# The D94 Site of a Bacterial Imine Deaminase and an Antibody Fv

An aspartate near the end of a helix gives this site its character: it is an exposed acid with a lysine close by on the same helix and an aromatic residue directly after it. The target is the reactive intermediate/imine deaminase of a Marinimicrobia bacterium, a member of a family that clears reactive enamine and imine metabolites. The binder is an antibody Fv with a heavy and a light chain. Structures and outcomes alike are computed, and no experiment has tested them.

Target: MPKEVHHPAGSHVAGPYSPAVSAGDLVFTAGQVPLDPETGKLVEGDFKTRVRQTLDNLSNLLQSAGSSMDQAVKVTVYLTDLSRFAEINKVFSDYFPKEPPARSAVQVSKLPLDADIEIECIAVRKK

Starting design: VH: EVQLVESGGGLVQPGGSLRLSCAASGFTFSVYVMHWVRQAPGKGLEWVAVIFAEFDVTAYADSVKGRFTISADTSKNTAYLQMNSLRAEDTAVYYCARGGPYRKSPMKYWGQGTLVTVSS VL: DIQMTQSPSSLSASVGDRVTITCRASQDISNELAWYQQKPGKAPKLLIYSASTLQSGVPSRFSGSGSGTDFTLTISSLQPEDFATYYCQQYDDLPLTFGQGTKVEIK

A model of the two together, with the target as the first chain:
């Protein structure tokens, strides 16, 4: 089961980890935060804007790893404030309008860069 | 660079049919939603349809439901608008536009438009 | 359907003026609002999305504000190239809908 590392152009990696790794048919992503790929800083705006940016970053990463959002099988959402969980569902329904992946959501004390959301994904590689 | 080029517009009689094409380049076609938006002469913009090809999801404005069909051929990086049972009020410039990787998204890239005229 | 009402329908202003265009949604659309500029014979161009986020490559004299039902596009110092029609558009729910447009004329 060969391991393959994916490091797309413009990804912001600040430590000893790969943006995505595939093994066989599965792709595993690093947690994505709402970084603006143009500036390298967290996007300004409301919580829904940060959720969209995080999912856009995930979509771009999956594409670079030979996958896509429609091939996602598991998504894990880390939040610093779980009371905001309902705000995520509308955004997710637009990103996953059909056959959405399995999902976990969990509150954590702190996220990298003082982000309020981080999302990681397991997906299937496209043939 | 992202480019969108519409074609297939022309003059057609009421009740007729026409197929518009939107040839796309510069991005992974299936990942982003593609919209059709029309503008009647001297009038404002009207959203017509959207396709999210990787999920096989579509939606339509009420004014065109049952008459128009949006589709995509990802192997040709092309979106289509099949327009049947055309009416005079369908006369417009038809634009294709690319949104984000989510169904209800704003339209960042636009083609030049193609004119459809429905008259007897 | 969510109706979008723009005001004014047209305006005339001088180079250097501050121009404000408003857009009202018939229901709460959160920040799901975009602004487009369209010049005669050209396709629309995205200026603002998420109510206030400036699209890349758009001059900083353009800004957007608002949330819920009331939204504003501001041009802080009108330039000759800003002569155009401006449209707001909601993307909170299908069908996606545009305002009727605001024509900005330079005196």
């Amino acid at each position: 089961m060969p391991k393959e590392v994916h490091h797309p152009a413009g990804s912001h990696v600040a430590g000893p980890y790969s943006p995505a790794v595939s093994a066989g048919d599965l792709v595993f992503t690093a947690g994505q935060v709402p970084l603006d790929p143009e500036t390298g800083k967290l996007v300004e705006g409301d919580f829904k804007t940060r959720v969209r940016q995080t999912l856009d970053n995930l979509s771009n990463l999956l594409q670079s790893a030979g996958s896509s959002m429609d091939q996602a099988v598991k998504v894990t959402v880390y939040l610093t404030d779980l009371s905001r969980f309902a705000e995520i569902n509308k955004v997710f329904s637009d990103y996953f309008p059909k056959e959405p992946p399995a999902r976990s959501a969990v509150q954590v004390s702190k996220l990298p860069l003082d982000a309020d959301i981080e999302i990681e994904c397991i997906a299937v590689r496209k043939k | 660079e992202v480019q969108l080029v519409e074609s297939g517009g022309g003059l057609v009689q009421p009740g007729g049919s026409l197929r518009l094409s939107c040839a796309a380049s510069g991005f992974t076609f299936s990942v982003y939603v593609m919209h059709w938006v029309r503008q009647a002469p001297g009038k404002g913009l009207e959203w017509v349809a959207v396709i999210f090809a990787e999920f096989d999801v579509t939606a339509y404005a009420d004014s065109v439901k049952g008459r128009f069909t949006i589709s995509a051929d990802t192997s040709k990086n092309t979106a289509y608008l099949q327009m049947n049972s055309l009416r005079a009020e369908d006369t417009a410039v038809y634009y294709c536009a690319r949104g984000g990787p989510y169904r209800k998204s704003p339209m960042k890239y636009w083609g030049q438009g193609t004119l459809v005229t429905v008259s007897s | 359907d969510i109706q979008m009402t723009q005001s004014p329908s047209s305006l005339s202003a001088s180079v250097g003026d501050r121009v404000t265009i408003t857009c009202r949604a018939s229901q709460d659309i959160s920040n799901e609002l975009a602004w487009y500029q369209q010049k005669p014979g050209k396709a629309p161009k995205l200026l603002i999305y998420s109510a206030s986020t400036l699209q890349s490559g758009v001059p900083s004299r353009f800004s957007g504000s608002g949330s819920g039902t009331d939204f504003t596009l501001t041009i802080s110092s009108l330039q000759p190239e800003d002569f155009a029609t401006y449209y707001c558009q909601q993307y909170d729910d299908l069908p996606l809908t545009f305002g009727q447009g605001t024509k900005v004329e330079i005196k």

Numbering runs sequentially along each chain. The aspartate is D94, its lysine neighbor K90 and the aromatic Y95. Beyond them, a loop carries F96, P97 and K98, and another helix presents K48, R52, D56 and N60. In the starting design the second and third heavy loops cover D94 and the P97 loop, while the light chain faces K48, R52 and K90. Each trial alters the reference, which is the best design so far, and a change is carried forward only if the prediction improves.

## The second loops of both chains

Trial 1 is heavy F52Y. The F52Y variant probably binds the target far worse, and the reference stands. In the reference, F52 sits in the second heavy loop with its ring against target P97, a contact between two nonpolar groups. With tyrosine the prediction no longer settles on a placement, so no new contacts can be read. Tyrosine adds size and a polar hydroxyl, and the likely inference is that this spot has little room for a larger ring.

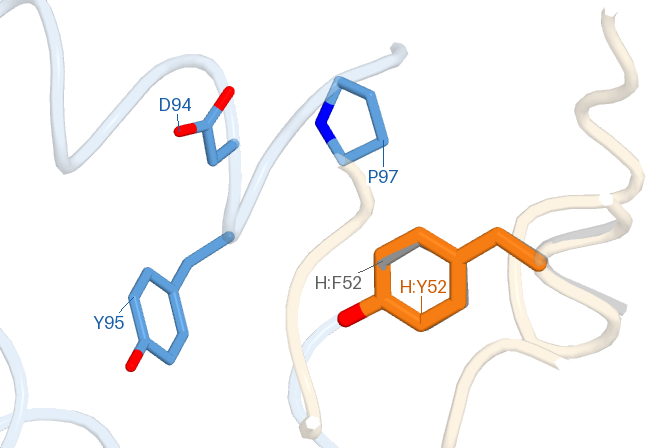
Heavy F52Y near target residues D94, Y95 and P97, with the old side chain in gray, the new one in orange and the target's residues in blue. In every panel, a dashed line is a polar contact in that particular model; the text follows the consensus of the predictions, so the two can differ.

Trial 2 is light S50V, which is predicted to be neutral for binding; the reference is kept. S50, in the second light loop, only grazes target T49 and R52. Valine still touches T49 lightly and loses R52, while heavy P101 gives up its contact with D56. A side chain at the margin of the interface probably has little to gain or lose from a swap of similar size.

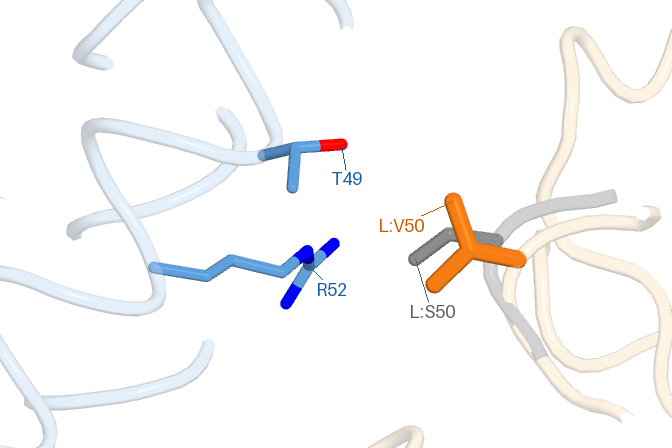
Light S50V near target residues T49 and R52.

Trial 3, heavy D56Y, is built from the same reference. Toward the target, it is predicted to be by far the weaker binder, and it is set aside. D56 of the heavy chain lies at the edge of the second loop, in slight contact with target K98. Tyrosine removes the negative charge and adds a bulky ring, and the modelled complex loses its defined arrangement. Either property could be at fault, and the contacts do not separate them.

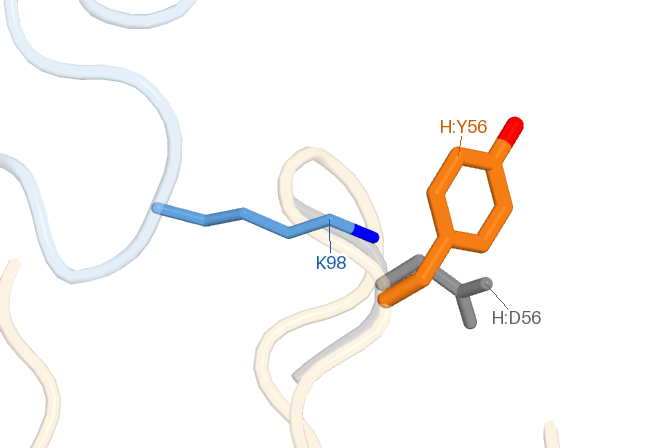
Heavy D56Y near target residue K98.

## The third heavy loop, along the D94 helix

Consider heavy R103H, trial 4. Relative to the reference, the predicted affinity is greatly lowered, and R103 stays. This arginine meets target D94 in three ways: a hydrogen bond between the two backbones, a salt bridge and direct side-chain contact. Histidine is shorter and mostly uncharged at neutral pH, so a weaker salt bridge is expected. Whether that accounts for the loss of any reliable placement is not something the contacts show.

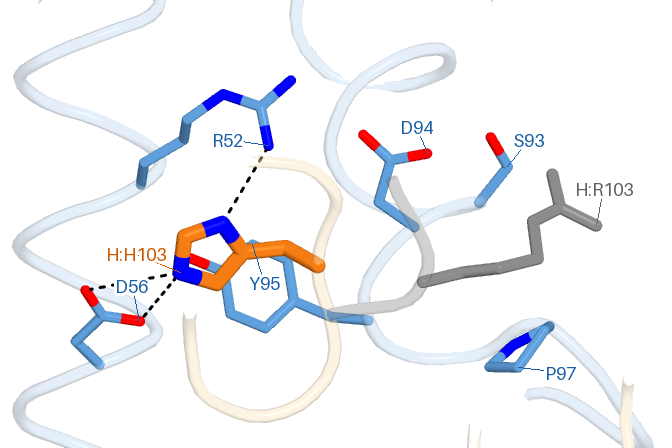
Heavy R103H near target residues R52, D56, S93, D94, Y95 and P97.

Trial 5 is heavy P101K. Its effect on binding is predicted to be positive, and K101 enters the reference. P101 rests against target D56 and S59 but can offer them no side-chain hydrogen bond. Lysine keeps the contact with D56, and its side chain forms hydrogen bonds to the D56 backbone and to N60. Elsewhere, heavy E54 gains a contact with M69 and light N31 loses its hydrogen bond to T49. A long, positively charged side chain plausibly suits a surface that offers an acid and an amide.

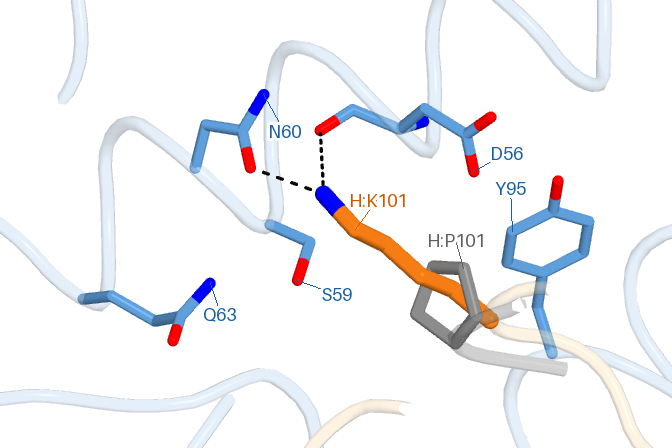
Heavy P101K near target residues D56, S59, N60, Q63 and Y95.

Trial 6 changes the neighboring lysine, heavy K104H. Predicted binding after the change is far weaker, and the reference keeps K104. This residue forms a salt bridge with target D94 and lies against it, although K90, of like charge, is close by. With histidine no dependable arrangement of the complex emerges. The inference is that D94 calls for a full positive charge here, which histidine mostly lacks.

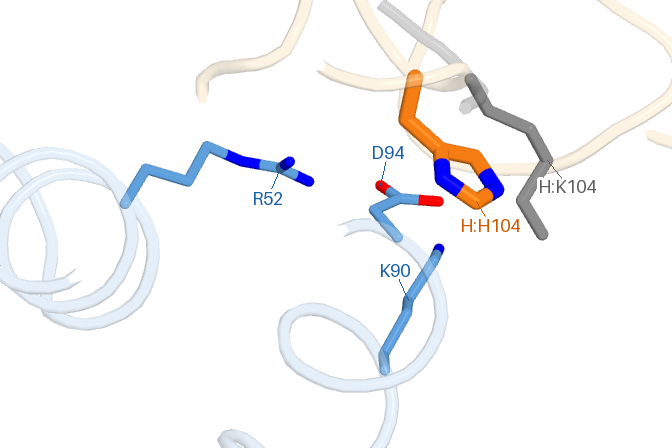
Heavy K104H near target residues R52, K90 and D94.

## The first light loop and heavy position 52

Trial 7 is light E32W. The E32W variant probably binds the target far worse, and E32 is retained. In the first light loop, E32 forms salt bridges with both K48 and R52 of the target, one acid serving two bases. Tryptophan cannot pair with either charge, and the prediction loses its hold on how the chains meet. The missing negative charge is the likeliest reason.

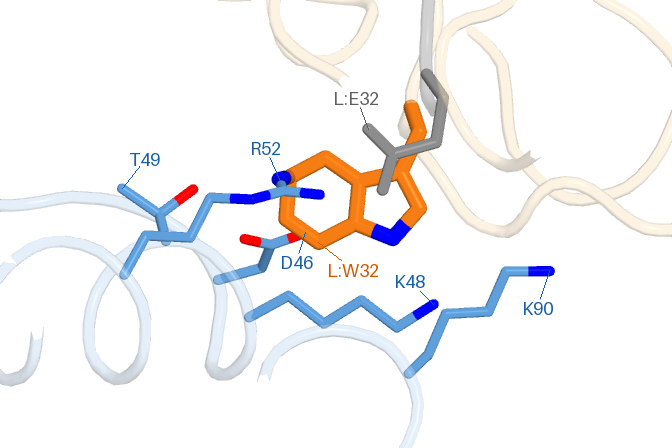
Light E32W near target residues D46, K48, T49, R52 and K90.

Trial 8 returns to the second heavy loop with F52W. By prediction, heavy F52W is strongly unfavorable for binding, and F52 stays. Here the complex does keep a defined form: tryptophan touches Y95 as well as P97, and the side chain of E54 gains a hydrogen bond to the D70 backbone. In exchange, K104 no longer lies against D94. More contact at position 52 therefore does not mean a better design. As with tyrosine, the added size may be what the spot cannot absorb.

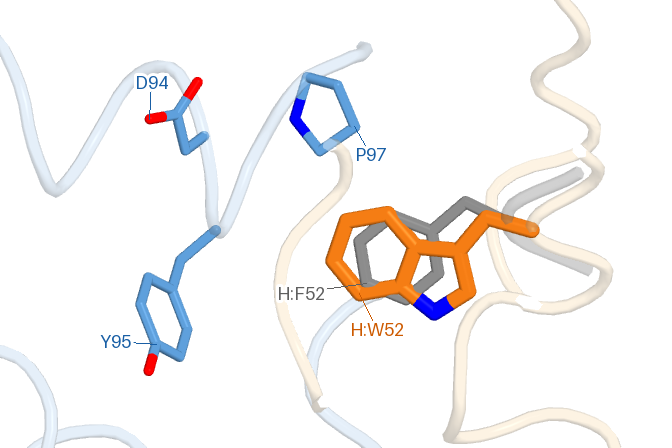
Heavy F52W near target residues D94, Y95 and P97.

Trial 9, light S30D, is built from the reference that carries K101. Toward the target, it is predicted to be the stronger binder, and D30 is carried forward. S30 makes a hydrogen bond to target K48. Aspartate replaces it with a salt bridge to the same lysine, and no other contact changes. An acid opposite a lysine is the simplest explanation for the gain.

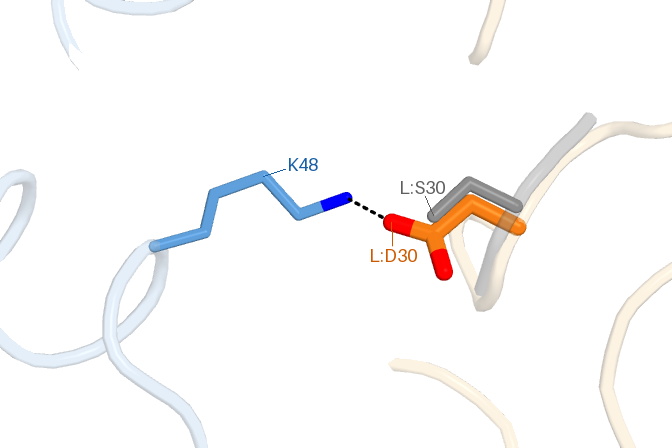
Light S30D near target residue K48.

## Heavy position 103 against D94

Consider heavy R103L, trial 10. Relative to the reference, the predicted affinity is raised, and L103 replaces the arginine. The salt bridge to target D94 disappears, yet the backbone hydrogen bond remains and leucine now lies against D94. The backbone of K104 gains a hydrogen bond to D94, while E54 loses M69. Since K104 still supplies a positive charge to D94, the charge at 103 may be dispensable. That makes the earlier histidine result harder to explain by charge alone.

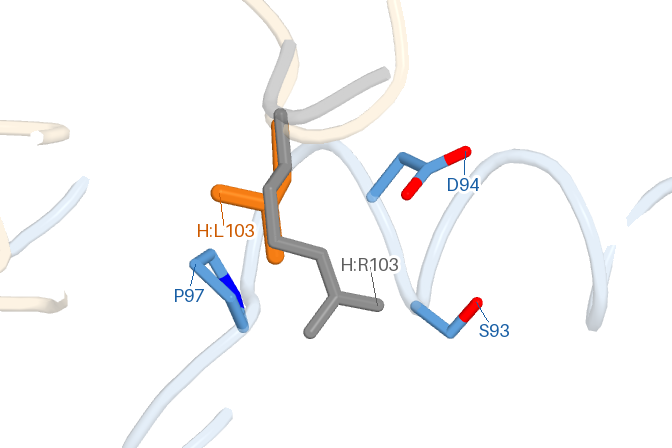
Heavy R103L near target residues S93, D94 and P97.

Trial 11 is heavy L103N. Its effect on binding is predicted to be negative, and leucine stays. Asparagine retains both the backbone hydrogen bond and the contact with target D94, and E54 regains M69. What goes is the K104 backbone hydrogen bond to D94. Asparagine is polar where leucine is not, so a nonpolar side chain may suit this position better.

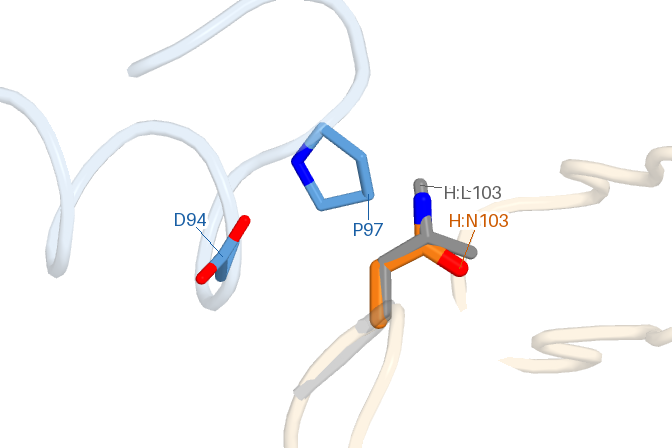
Heavy L103N near target residues D94 and P97.

## Heavy positions 56, 103 and 55

Trial 12 is heavy D56E. Predicted binding after the change is about the same, and the reference keeps D56. Glutamate, like aspartate, only skims target K98. The charge is preserved and the side chain grows by a single carbon, which probably explains why so little happens.

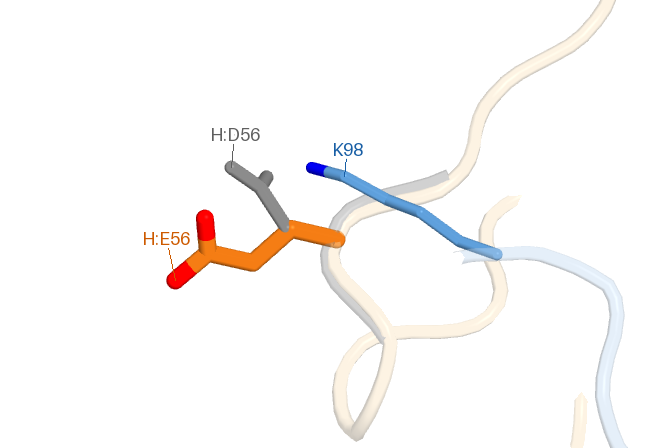
Heavy D56E near target residue K98.

Trial 13 is heavy L103A. The L103A variant probably binds the target worse, and leucine is kept. Alanine is nonpolar too, and it holds the backbone hydrogen bond and some contact with target D94. The K104 backbone hydrogen bond to D94 is lost again, as with asparagine. The smaller side chain presumably fills the space less well.

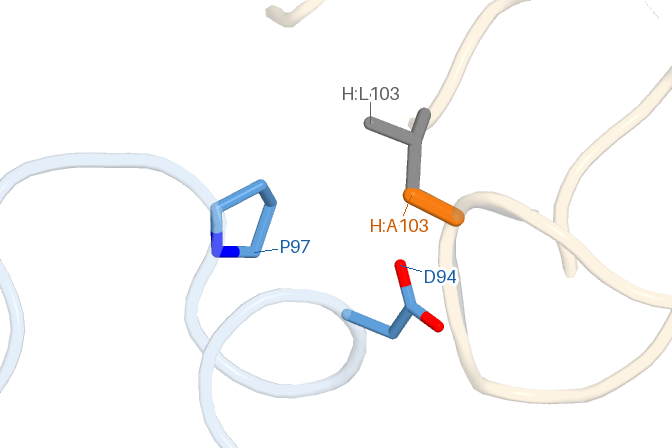
Heavy L103A near target residues D94 and P97.

Trial 14 is heavy F55Y, which is predicted to be neutral for binding, so F55 remains. F55 spans target residues M69, D70, Y95, F96, P97 and K98. Tyrosine keeps all but M69, and its side chain adds a hydrogen bond to the Y95 backbone. Meanwhile E54 loses its hydrogen bond to Q63 and its contact with S68. The gain and the losses may simply offset each other.

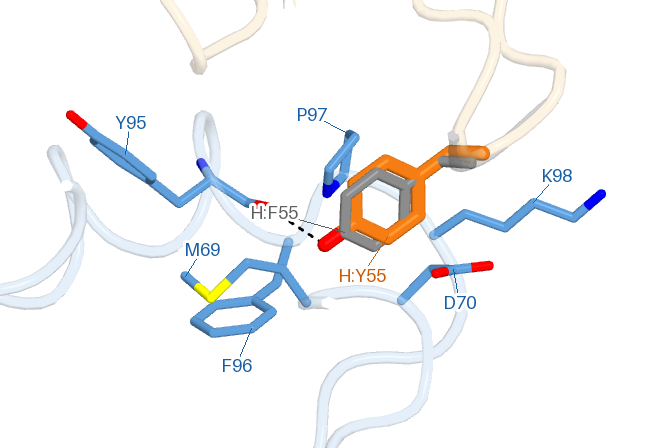
Heavy F55Y near target residues M69, D70, Y95, F96, P97 and K98.

## The final design and what the site favors

The best design carries three changes from the start, heavy P101K, heavy R103L and light S30D, and is predicted to bind far better than the starting design.

Final design: VH: EVQLVESGGGLVQPGGSLRLSCAASGFTFSVYVMHWVRQAPGKGLEWVAVIFAEFDVTAYADSVKGRFTISADTSKNTAYLQMNSLRAEDTAVYYCARGGKYLKSPMKYWGQGTLVTVSS VL: DIQMTQSPSSLSASVGDRVTITCRASQDIDNELAWYQQKPGKAPKLLIYSASTLQSGVPSRFSGSGSGTDFTLTISSLQPEDFATYYCQQYDDLPLTFGQGTKVEIK

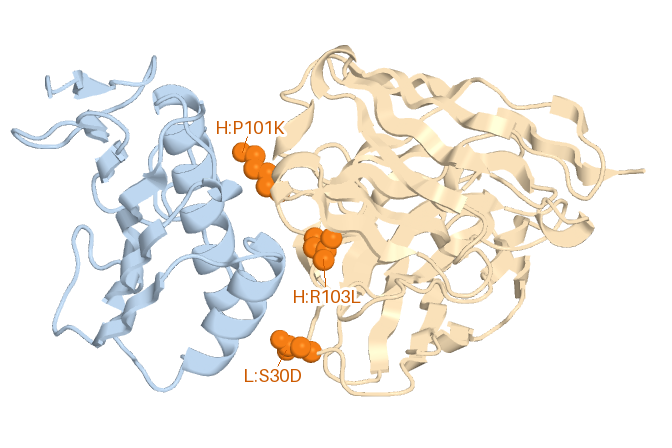
The whole final complex, with the target in pale blue, the binder in pale orange and the side chains that differ from the start as orange spheres.

The predictions favor a binder that matches the charges of this target and keeps its nonpolar contacts compact. Facing K48 and R52, the light chain does best with acids: E32 should not give way to a large aromatic, and aspartate at 30 improves on serine. Facing D94, heavy K104 appears to need its full positive charge, and histidine is a poor substitute. Next to it, position 103 favors leucine over arginine, asparagine and alanine, which suggests a nonpolar side chain of some size; histidine fails there for reasons that remain unclear. At 101, lysine reaches D56 and N60 where proline cannot.

Around P97, heavy F52 is best left as phenylalanine, since both larger aromatics are costly. Position 55 accepts phenylalanine or tyrosine against the broad surface from M69 to K98. At the margins, heavy 56 tolerates either acid but not tyrosine, and light 50 is indifferent to serine or valine. Heavy Y102 and light D92 also make contacts, with R52, D94 and Y95 and with K90 respectively, but no trial tests them. The main things to avoid are extra bulk at 52, a lost charge at light 32 or heavy 104, and the assumption that more contacts always bring stronger predicted binding.